Side-chain recognition between a minibinder and a Stage 0 sporulation protein A homolog

The starting design was a helical minibinder of 93 residues, modelled against a bacterial Stage 0 sporulation protein A homolog.

Target sequence: MIKVLLVDDQDILLEGLKLILGKEEGIKICGTAGNGKKAYEACKWNRPHVILMDIKMPMVNGVEATKMIKKDFPDVKVIVLTTFNDDEYIYDALKNGASGYLLKDASPSEIAAAVRTVHNGGALIQSEIAVKVINKFSELAQSNPKSHRDSRAELLTEREIEICRLLAEGKNNKEISDMLYLSEGTVKNHITKILVKLDLRDRTQLAVFTIKNNL

Starting binder sequence: GLSMDEKIRKFVREESKKVKSKEDMEEFAEKKEKFLKENEKLFLEMEPEVRIMFALSFMVVLKDLEKKLGLKDLKSIRKAVEFVKEQFDIVLQ

In silico complex, binder last:
Amino acid sequence: MIKVLLVDDQDILLEGLKLILGKEEGIKICGTAGNGKKAYEACKWNRPHVILMDIKMPMVNGVEATKMIKKDFPDVKVIVLTTFNDDEYIYDALKNGASGYLLKDASPSEIAAAVRTVHNGGALIQSEIAVKVINKFSELAQSNPKSHRDSRAELLTEREIEICRLLAEGKNNKEISDMLYLSEGTVKNHITKILVKLDLRDRTQLAVFTIKNNL
Amino acid sequence: GLSMDEKIRKFVREESKKVKSKEDMEEFAEKKEKFLKENEKLFLEMEPEVRIMFALSFMVVLKDLEKKLGLKDLKSIRKAVEFVKEQFDIVLQ
């Protein structure tokens, strides 16, 4: 039984989420909170496993609340909820220890799946948000002149670096293939080889590696 | 293809980007009513929980746009709240 705390300053949204998630097997709503301070206090009494945390709340926003909660209750997992037209908090929420990031228009099944994934020690970022995360990391790398370069970057050829750069910009394989005058199959094969060279699991890790190392 | 809930989410995301004024807010709300009327059978076939989530997400999008545009006390937002309550009433019956 996964105990979930719902945090949002809009009562009608809390009522809707309680109704939706209360029907999910293995999930129990253990409480609600209307602001970040009350969410922190609820961790003492309700002892949630997972928090669904609204990001835009007055005074103490969800990013600040996440930081406070993770400091004193590190085992509590936080999933941040936001709208699709507001990406300014994504980086800071992940930096402050959020385990997941969802859009508020996620389906009931997507929200429940995120809760279960995060409770079991995984991280969940929707693909729409993954693109925004990649773009935000790209912006921060350009503004941070003291980036530290991993020596594994030296294993990459110039062509492989070109592919990494376009991938970090959010280009898909077809777009990369068109821009570099390669087949999609060739691009896929290059990405596979790059992942092996860098000992990375997936495309998202490669995008992060590219940005962090200012390739 | 796209499921009905995916079509609804795509509609809301795409049309909300066009909203730059109070008049655009009212037009967006009218387009939502037309979209639901044109897809009424499919919408009513959706699980009640999915319909509630759509109503909530639409209301949230309108409230975010109202704040960004510095608007207040919009009829379209009051109607969106009523739409959410209607979906609650259906589920609670």
């Amino acid at each position: 039984m996964i105990k979930v705390l719902l945090v949002d300053d809009q009562d009608i949204l809390l009522e809707g989420l309680k109704l939706i998630l209360g029907k999910e097997e293995g999930i129990k709503i253990c409480g609600t909170a209307g602001n970040g301070k009350k969410a922190y206090e609820a961790c003492k009494w309700n002892r949630p496993h997972v928090i669904l945390m609204d990001i835009k709340m007055p005074m103490v926003n969800g990013v600040e609340a996440t930081k406070m909660i993770k400091k004193d209750f590190p085992d509590v997992k936080v999933i941040v909820l936001t709208t699709f037209n507001d990406d300014e908090y994504i980086y800071d929420a992940l930096k402050n220890g959020a385990s997941g990031y969802l859009l508020k228009d996620a389906s009931p099944s997507e929200i429940a799946a995120a809760v279960r994934t995060v409770h079991n020690g995984g991280a969940l970022i929707q693909s729409e948000i993954a693109v925004k995360v990649i773009n935000k990391f790209s912006e921060l790398a350009q503004s941070n002149p003291k980036s530290h370069r991993d020596s594994r970057a030296e294993l990459l050829t110039e062509r492989e670096i070109e592919i990494c750069r376009l991938l970090a910009e959010g280009k898909n394989n077809k777009e990369i293939s068109d821009m570099l005058y390669l087949s999609e199959g060739t691009v896929k094969n290059h990405i596979t080889k790059i992942l092996v060279k860098l000992d990375l699991r997936d495309r998202t890790q490669l995008a992060v590696f590219t940005i962090k190392n200012n390739l | 293809g796209l499921s009905m809930d995916e079509k609804i989410r795509k509609f809301v995301r795409e049309e909300s980007k066009k909203v730059k004024s109070k008049e655009d807010m009212e037009e967006f709300a009218e387009k939502k009513e037309k979209f639901l009327k044109e897809n009424e059978k499919l919408f009513l076939e959706m699980e009640p929980e999915v319909r509630i989530m759509f109503a909530l997400s639409f209301m949230v999008v309108l409230k975010d746009l109202e704040k960004k545009l510095g608007l207040k006390d919009l009829k379209s937002i009051r109607k969106a709240v009523e739409f959410v309550k209607e979906q609650f009433d259906i589920v609670l019956q």

The binder's third helix ran through the middle of the interface. Its Ile52, Met53, Leu56 and Met59 lay on a largely nonpolar surface formed by target Ile12, Leu13, Gly16, Leu17, Ile20, Pro108 and Ile111, and its Lys63, Asp64 and Lys68 made hydrogen bonds farther along. On one flank, the fourth helix set Val84 and Phe88 against the target helix bearing Ile12. On the other, the first helix extended Arg9 and Arg13 toward target Asp105, Glu110 and Glu128.

All structures described here were computed, and every effect on binding came from calculation rather than experiment. Each mutant was made from, and compared with, the best design so far, called the incumbent.

(1) Lys68Glu reversed the charge of a binder residue that had hydrogen-bonded to the backbone of target Asn85. The substitution was predicted to weaken binding. Glutamate cannot donate a hydrogen bond as lysine does, but the mutant could not be placed reliably on the target, so the cause remained uncertain.

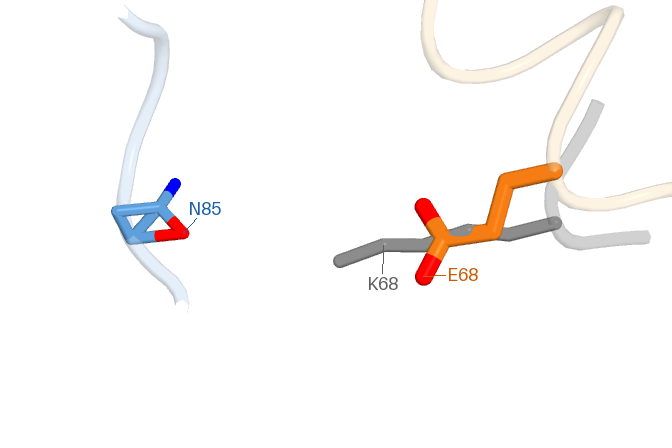
Lys68Glu is shown beside target Asn85, with the old side chain in gray, the new one in orange and the target residue in blue. The close-ups each come from a single predicted structure, whose polar contacts are dashed; some don't hold up in repeat predictions, and the text doesn't count them.

(2) Lys68Met replaced the same partner of target Asn85 with an uncharged chain of similar length. Predicted affinity was essentially unchanged, and the starting design remained the incumbent. Met68 made no persistent contact, while binder Val60 gained packing against target Leu13 and Thr83, and binder Lys67 paired with target Asp9. Some packing on target Phe84 and Ile20 was lost. The hydrogen bond therefore appeared dispensable, at least when other contacts could compensate.

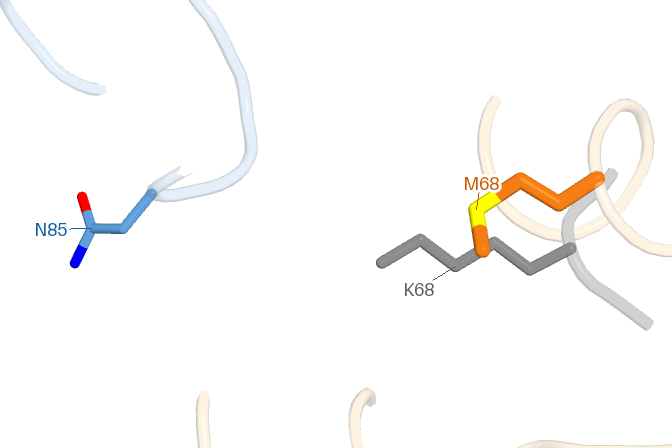
Lys68Met is shown beside target Asn85.

(3) Lys63Val and Asp64Pro together altered the binder's hydrogen-bonding partners for target Gln10 and Thr83, respectively. This mutant was a far poorer predicted binder, and no dependable model of its complex emerged. Both polar groups were gone, and proline may also have distorted the third helix, but these effects could not be separated.

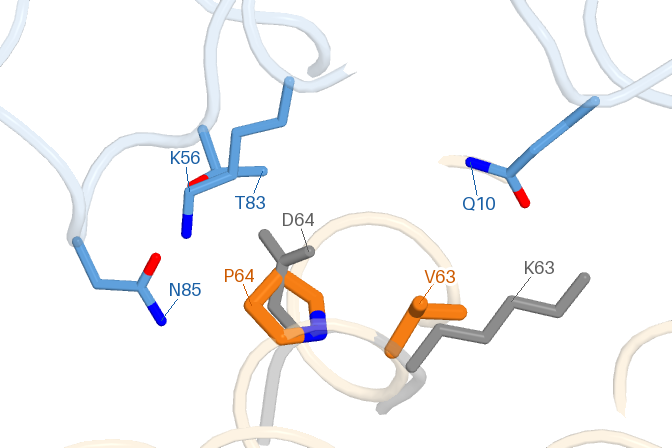
Lys63Val and Asp64Pro are laid onto the earlier design's pose, with target Gln10, Lys56, Thr83 and Asn85.

(4) Lys68Leu was combined with Leu92Val. The lysine had bonded to the backbone of target Asn85, whereas Leu92, on the binder's fourth helix, had only grazed target Leu19. Predicted affinity decreased sharply. With the binding geometry uncertain and two positions changed, neither substitution could be held responsible alone.

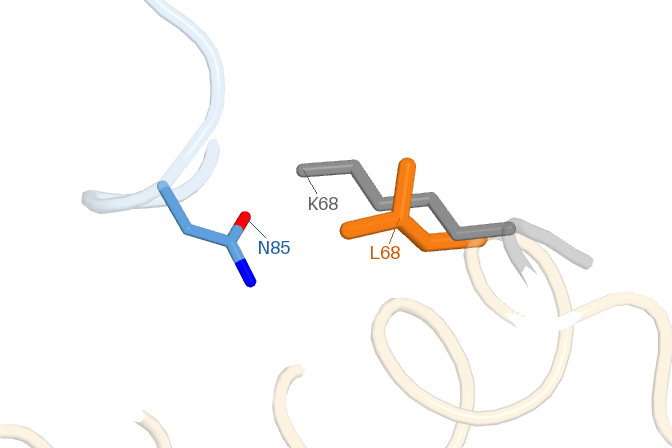
Lys68Leu is laid onto the earlier design's pose near target Asn85.

(5) Phe88Asp put a small acid in place of the binder ring that had covered target Ile12, Glu15, Gly16 and Leu19. It was predicted to destabilize the complex severely. No trustworthy arrangement was obtained, but aspartate was probably ill suited to the site, being too short to cover the patch, costly to strip of water and alike in charge to target Glu15.

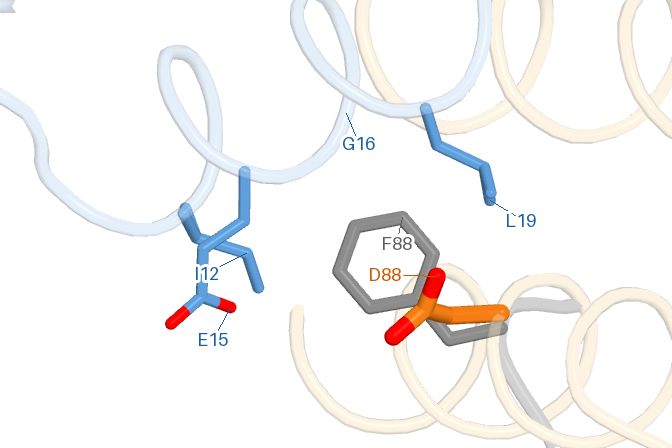
Phe88Asp is laid onto the earlier design's pose, with target Ile12, Glu15, Gly16 and Leu19.

(6) Lys68Gln exchanged the binder amine that had reached the backbone of target Asn85 for a neutral amide. The result was a poorer predicted binder, whose position on the target was unresolved. Glutamine can donate a hydrogen bond and the tolerated methionine cannot, so that bond did not explain the preferences at this position.

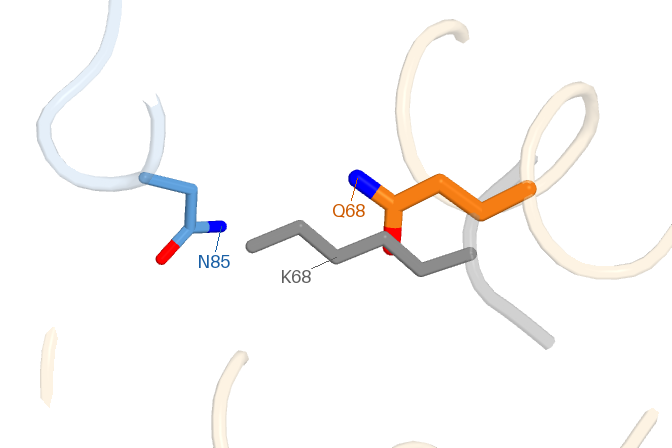
Lys68Gln is shown beside target Asn85.

(7) Arg9Asn shortened a residue on the binder's first helix. The arginine had rested on target Asp105, hydrogen-bonded to its backbone and formed a salt bridge with target Glu110. The substitution was predicted to weaken binding greatly. New contacts could not be assigned, although asparagine presumably lacked both the reach and the charge to engage the two partners.

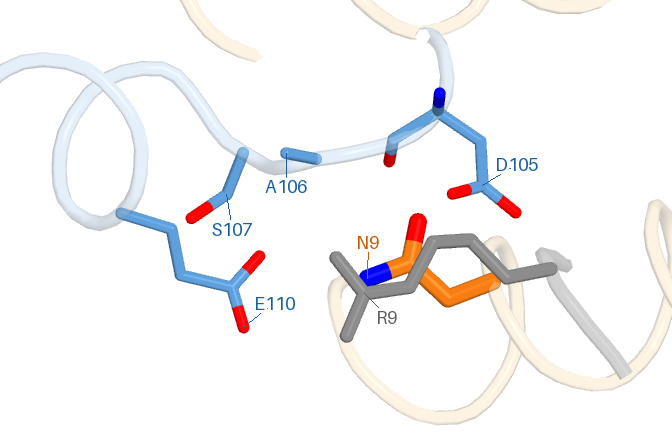
Arg9Asn is shown with target Asp105, Ala106, Ser107 and Glu110.

(8) Val81Tyr introduced a large aromatic group on the binder's fourth helix, where valine had made only glancing contact with target Ile12. Predicted affinity decreased. The ring may have crowded its neighbours, but the modelled complex was too uncertain to show this.

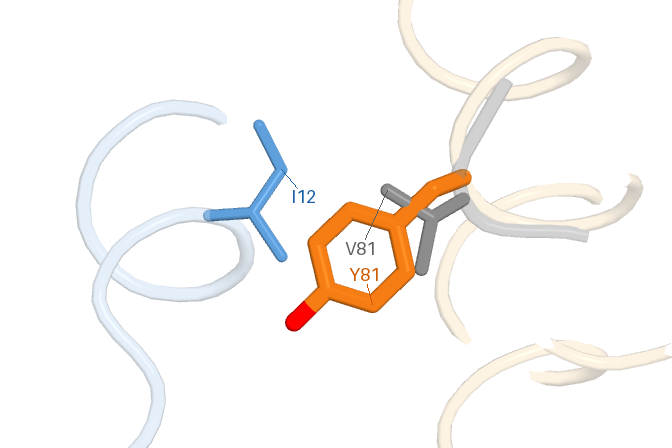
Val81Tyr is shown beside target Ile12.

(9) Arg13Lys and Met53Phe were made together. Binder Arg13 had lain against target Phe84 and formed salt bridges with Asp105 and Glu128, while binder Met53 had nestled among target Leu17, Ile20, Pro108 and Ile111. The pair was predicted to destabilize the complex markedly, and gave no credible bound structure. Shorter reach at position 13, rigid bulk at position 53, or both could have been responsible.

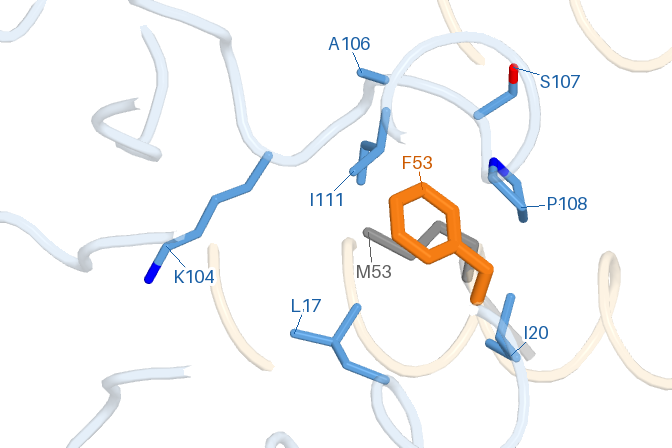
Met53Phe is shown with target Leu17, Ile20, Lys104, Ala106, Ser107, Pro108 and Ile111.

(10) Phe88Met placed a flexible thioether where the binder's ring had met target Ile12, Glu15, Gly16 and Leu19. Predicted affinity increased greatly, and this mutant became the incumbent. Met88 kept the last three contacts, while binder Lys85 took up packing on target Ile12. Binder Leu92 and Met53 also gained contact with target Leu19 and Lys104, respectively, although binder Val12 left target Phe84. A pliable nonpolar chain probably preserved coverage of the patch while letting the surrounding residues settle more closely.

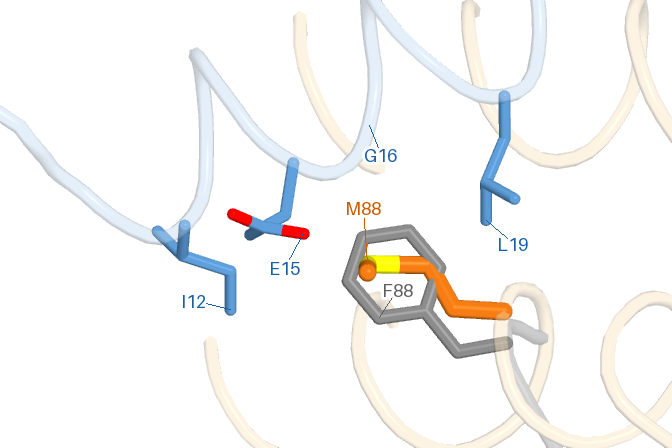
Phe88Met is shown with target Ile12, Glu15, Gly16 and Leu19.

(11) Asp64Thr, made with Met88 now in place, changed the binder residue that had hydrogen-bonded to target Thr83. The mutant was a poorer predicted binder. Threonine merely brushed target Thr83 and Asn85, suggesting that its hydroxyl could not reproduce the bonding geometry of the carboxylate.

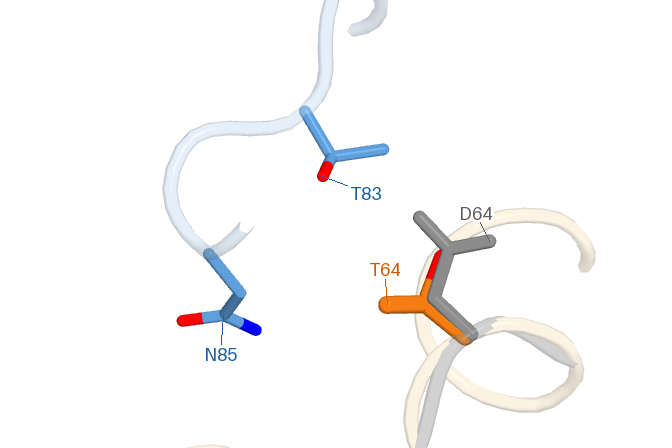
Asp64Thr is shown with target Thr83 and Asn85.

(12) Arg9Asn was next applied to the Met88 incumbent, in which the arginine had packed against target Asp105 and paired with target Glu110. It was predicted to weaken binding. Asn9 scarcely reached Asp105, and the salt bridge disappeared, which again pointed to a need for length and positive charge. Binder Asp64 also lay close to target Asp86 in this model, possibly adding repulsion.

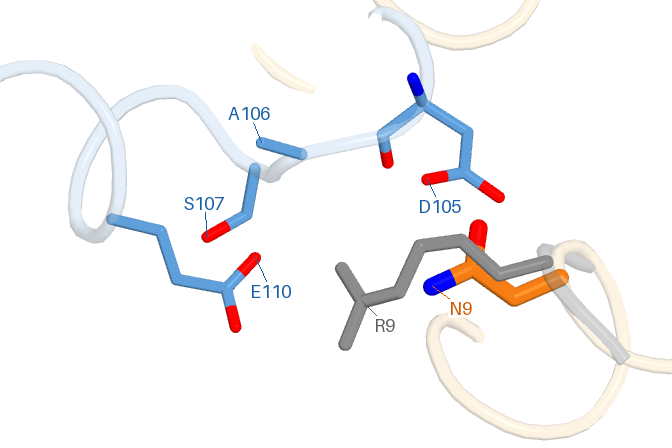
Arg9Asn is shown near target Asp105, Ala106, Ser107 and Glu110.

(13) Ile52Trp enlarged a residue of the binder's third helix that had rested on target Leu19 and Ile20. Predicted affinity decreased steeply. The mutant had no well-defined placement, but the indole was plausibly too large for the space between the binder and target helices.

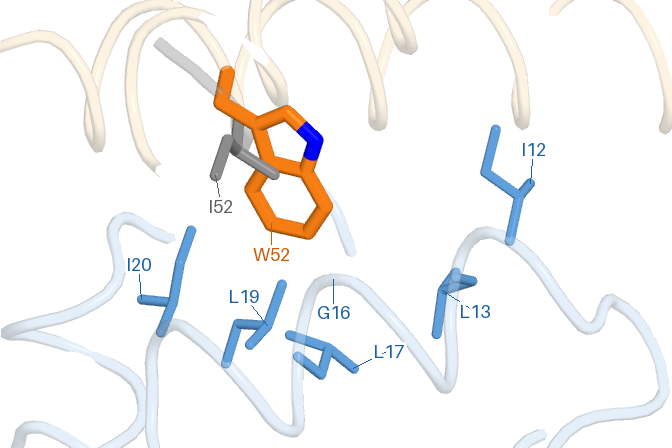
Ile52Trp is shown with target Ile12, Leu13, Gly16, Leu17, Leu19 and Ile20.

(14) Ile52Leu kept the volume of that same neighbour of target Leu19 and Ile20 but moved its branch point outward. The substitution was predicted to strengthen binding and joined Met88 in the incumbent. Leu52 retained both contacts and added target Gly16, which binder Met88 relinquished. Glycine leaves a shallow hollow on a helix surface, and leucine's shape probably fitted this one better than isoleucine's.

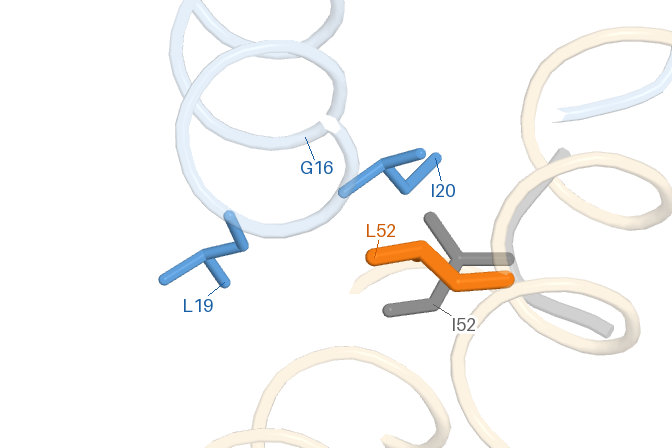
Ile52Leu is shown with target Gly16, Leu19 and Ile20.

(15) Met53Phe was now made alone, at the binder position surrounded by target Leu17, Ile20, Pro108 and Ile111. It produced a far poorer predicted binder. The ring kept those neighbours and also touched target Asp105, Ala106 and Ser107. Binder Val91 gained contact with target Leu19, but binder Val50 lost its hold on target Pro108. The ring's additional contacts may thus have reflected crowding of a pocket to which methionine could adapt.

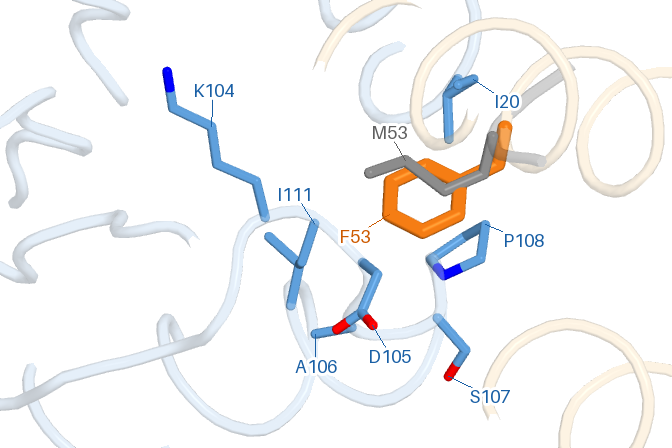
Met53Phe is shown with target Ile20, Lys104, Asp105, Ala106, Ser107, Pro108 and Ile111.

(16) Arg9Val put a small nonpolar group in place of the binder arginine that had lain on target Asp105, bonded to its backbone and paired with target Glu110. The change was predicted to destabilize the complex. Valine still packed against Asp105 but made neither polar interaction. Taken with the asparagine mutants, this suggested that the long, charged side chain contributed more than surface contact.

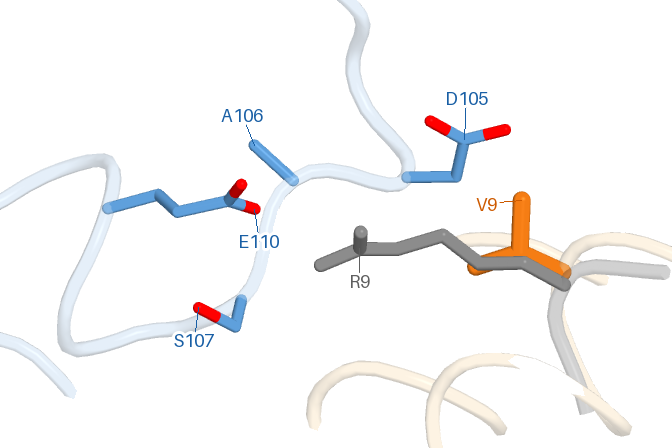
Arg9Val is shown with target Asp105, Ala106, Ser107 and Glu110.

(17) Phe54Arg and Leu92Lys added two positive charges to the binder. Phe54, on the third helix, had made no consistent contact with the target, and Leu92 had leaned on target Leu19. Together they were predicted to stabilize the complex, and both were kept. Arg54 packed against target Asp105 and hydrogen-bonded to the backbone of Asp105 and Ala106, while Lys92 maintained the contact with Leu19. Binder Ser57 gained a hydrogen bond to the backbone of target Lys104, and binder Met88 reached target Ile12, although binder Arg9 no longer packed against Asp105. Fuller bonding to the target loop was a plausible cause, but neither substitution was examined alone.

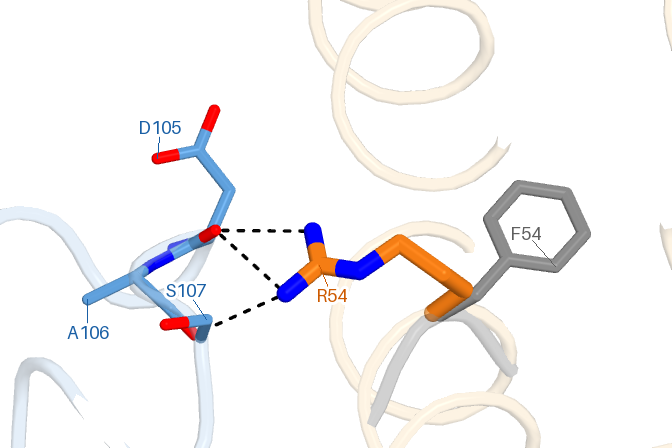
Phe54Arg is shown with target Asp105, Ala106 and Ser107.

The best design overall was this last incumbent, carrying Ile52Leu, Phe54Arg, Phe88Met and Leu92Lys. It was a far better predicted binder than the starting design, and its interface was modelled with confidence.

Final binder sequence: GLSMDEKIRKFVREESKKVKSKEDMEEFAEKKEKFLKENEKLFLEMEPEVRLMRALSFMVVLKDLEKKLGLKDLKSIRKAVEFVKEQMDIVKQ

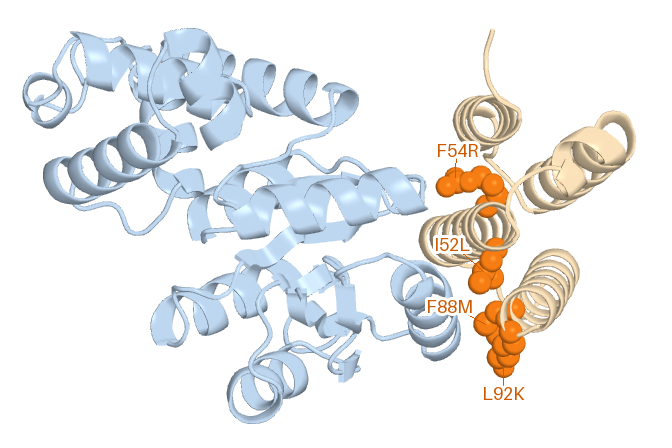
The final complex is shown with the target in pale blue, the binder in pale orange and the side chains that differ from the start as orange spheres.

The predictions favored a core of medium-sized nonpolar side chains against the target helix running from Ile12 to Ile20 and the adjoining Pro108 and Ile111. On the binder, this meant leucine at position 52 and methionine at 53 and 88, accompanied by Val50, Leu56, Met59, Val60 and Val84, which were not varied. Shape seemed to matter more than bulk, since aromatic rings fared worse at all three of the tested core positions.

Around that core, the predictions favored polar groups able to reach specific partners. Binder Arg9 linked the target's Asp105 backbone to Glu110, and binder Asp64 bonded to target Thr83. Binder Arg54, at the target's Asp105 loop, and Lys92, at its Leu19, were favored as a pair. Binder Arg13, Glu49 and Lys63 supplied further polar contacts whose separate worth was not established, and position 68 accepted lysine or methionine. The changes to avoid, according to the predictions, were rings in the core or at position 81, aspartate at 88, short neutral residues at 9, threonine at 64, valine and proline together at 63 and 64, and glutamate or glutamine at 68.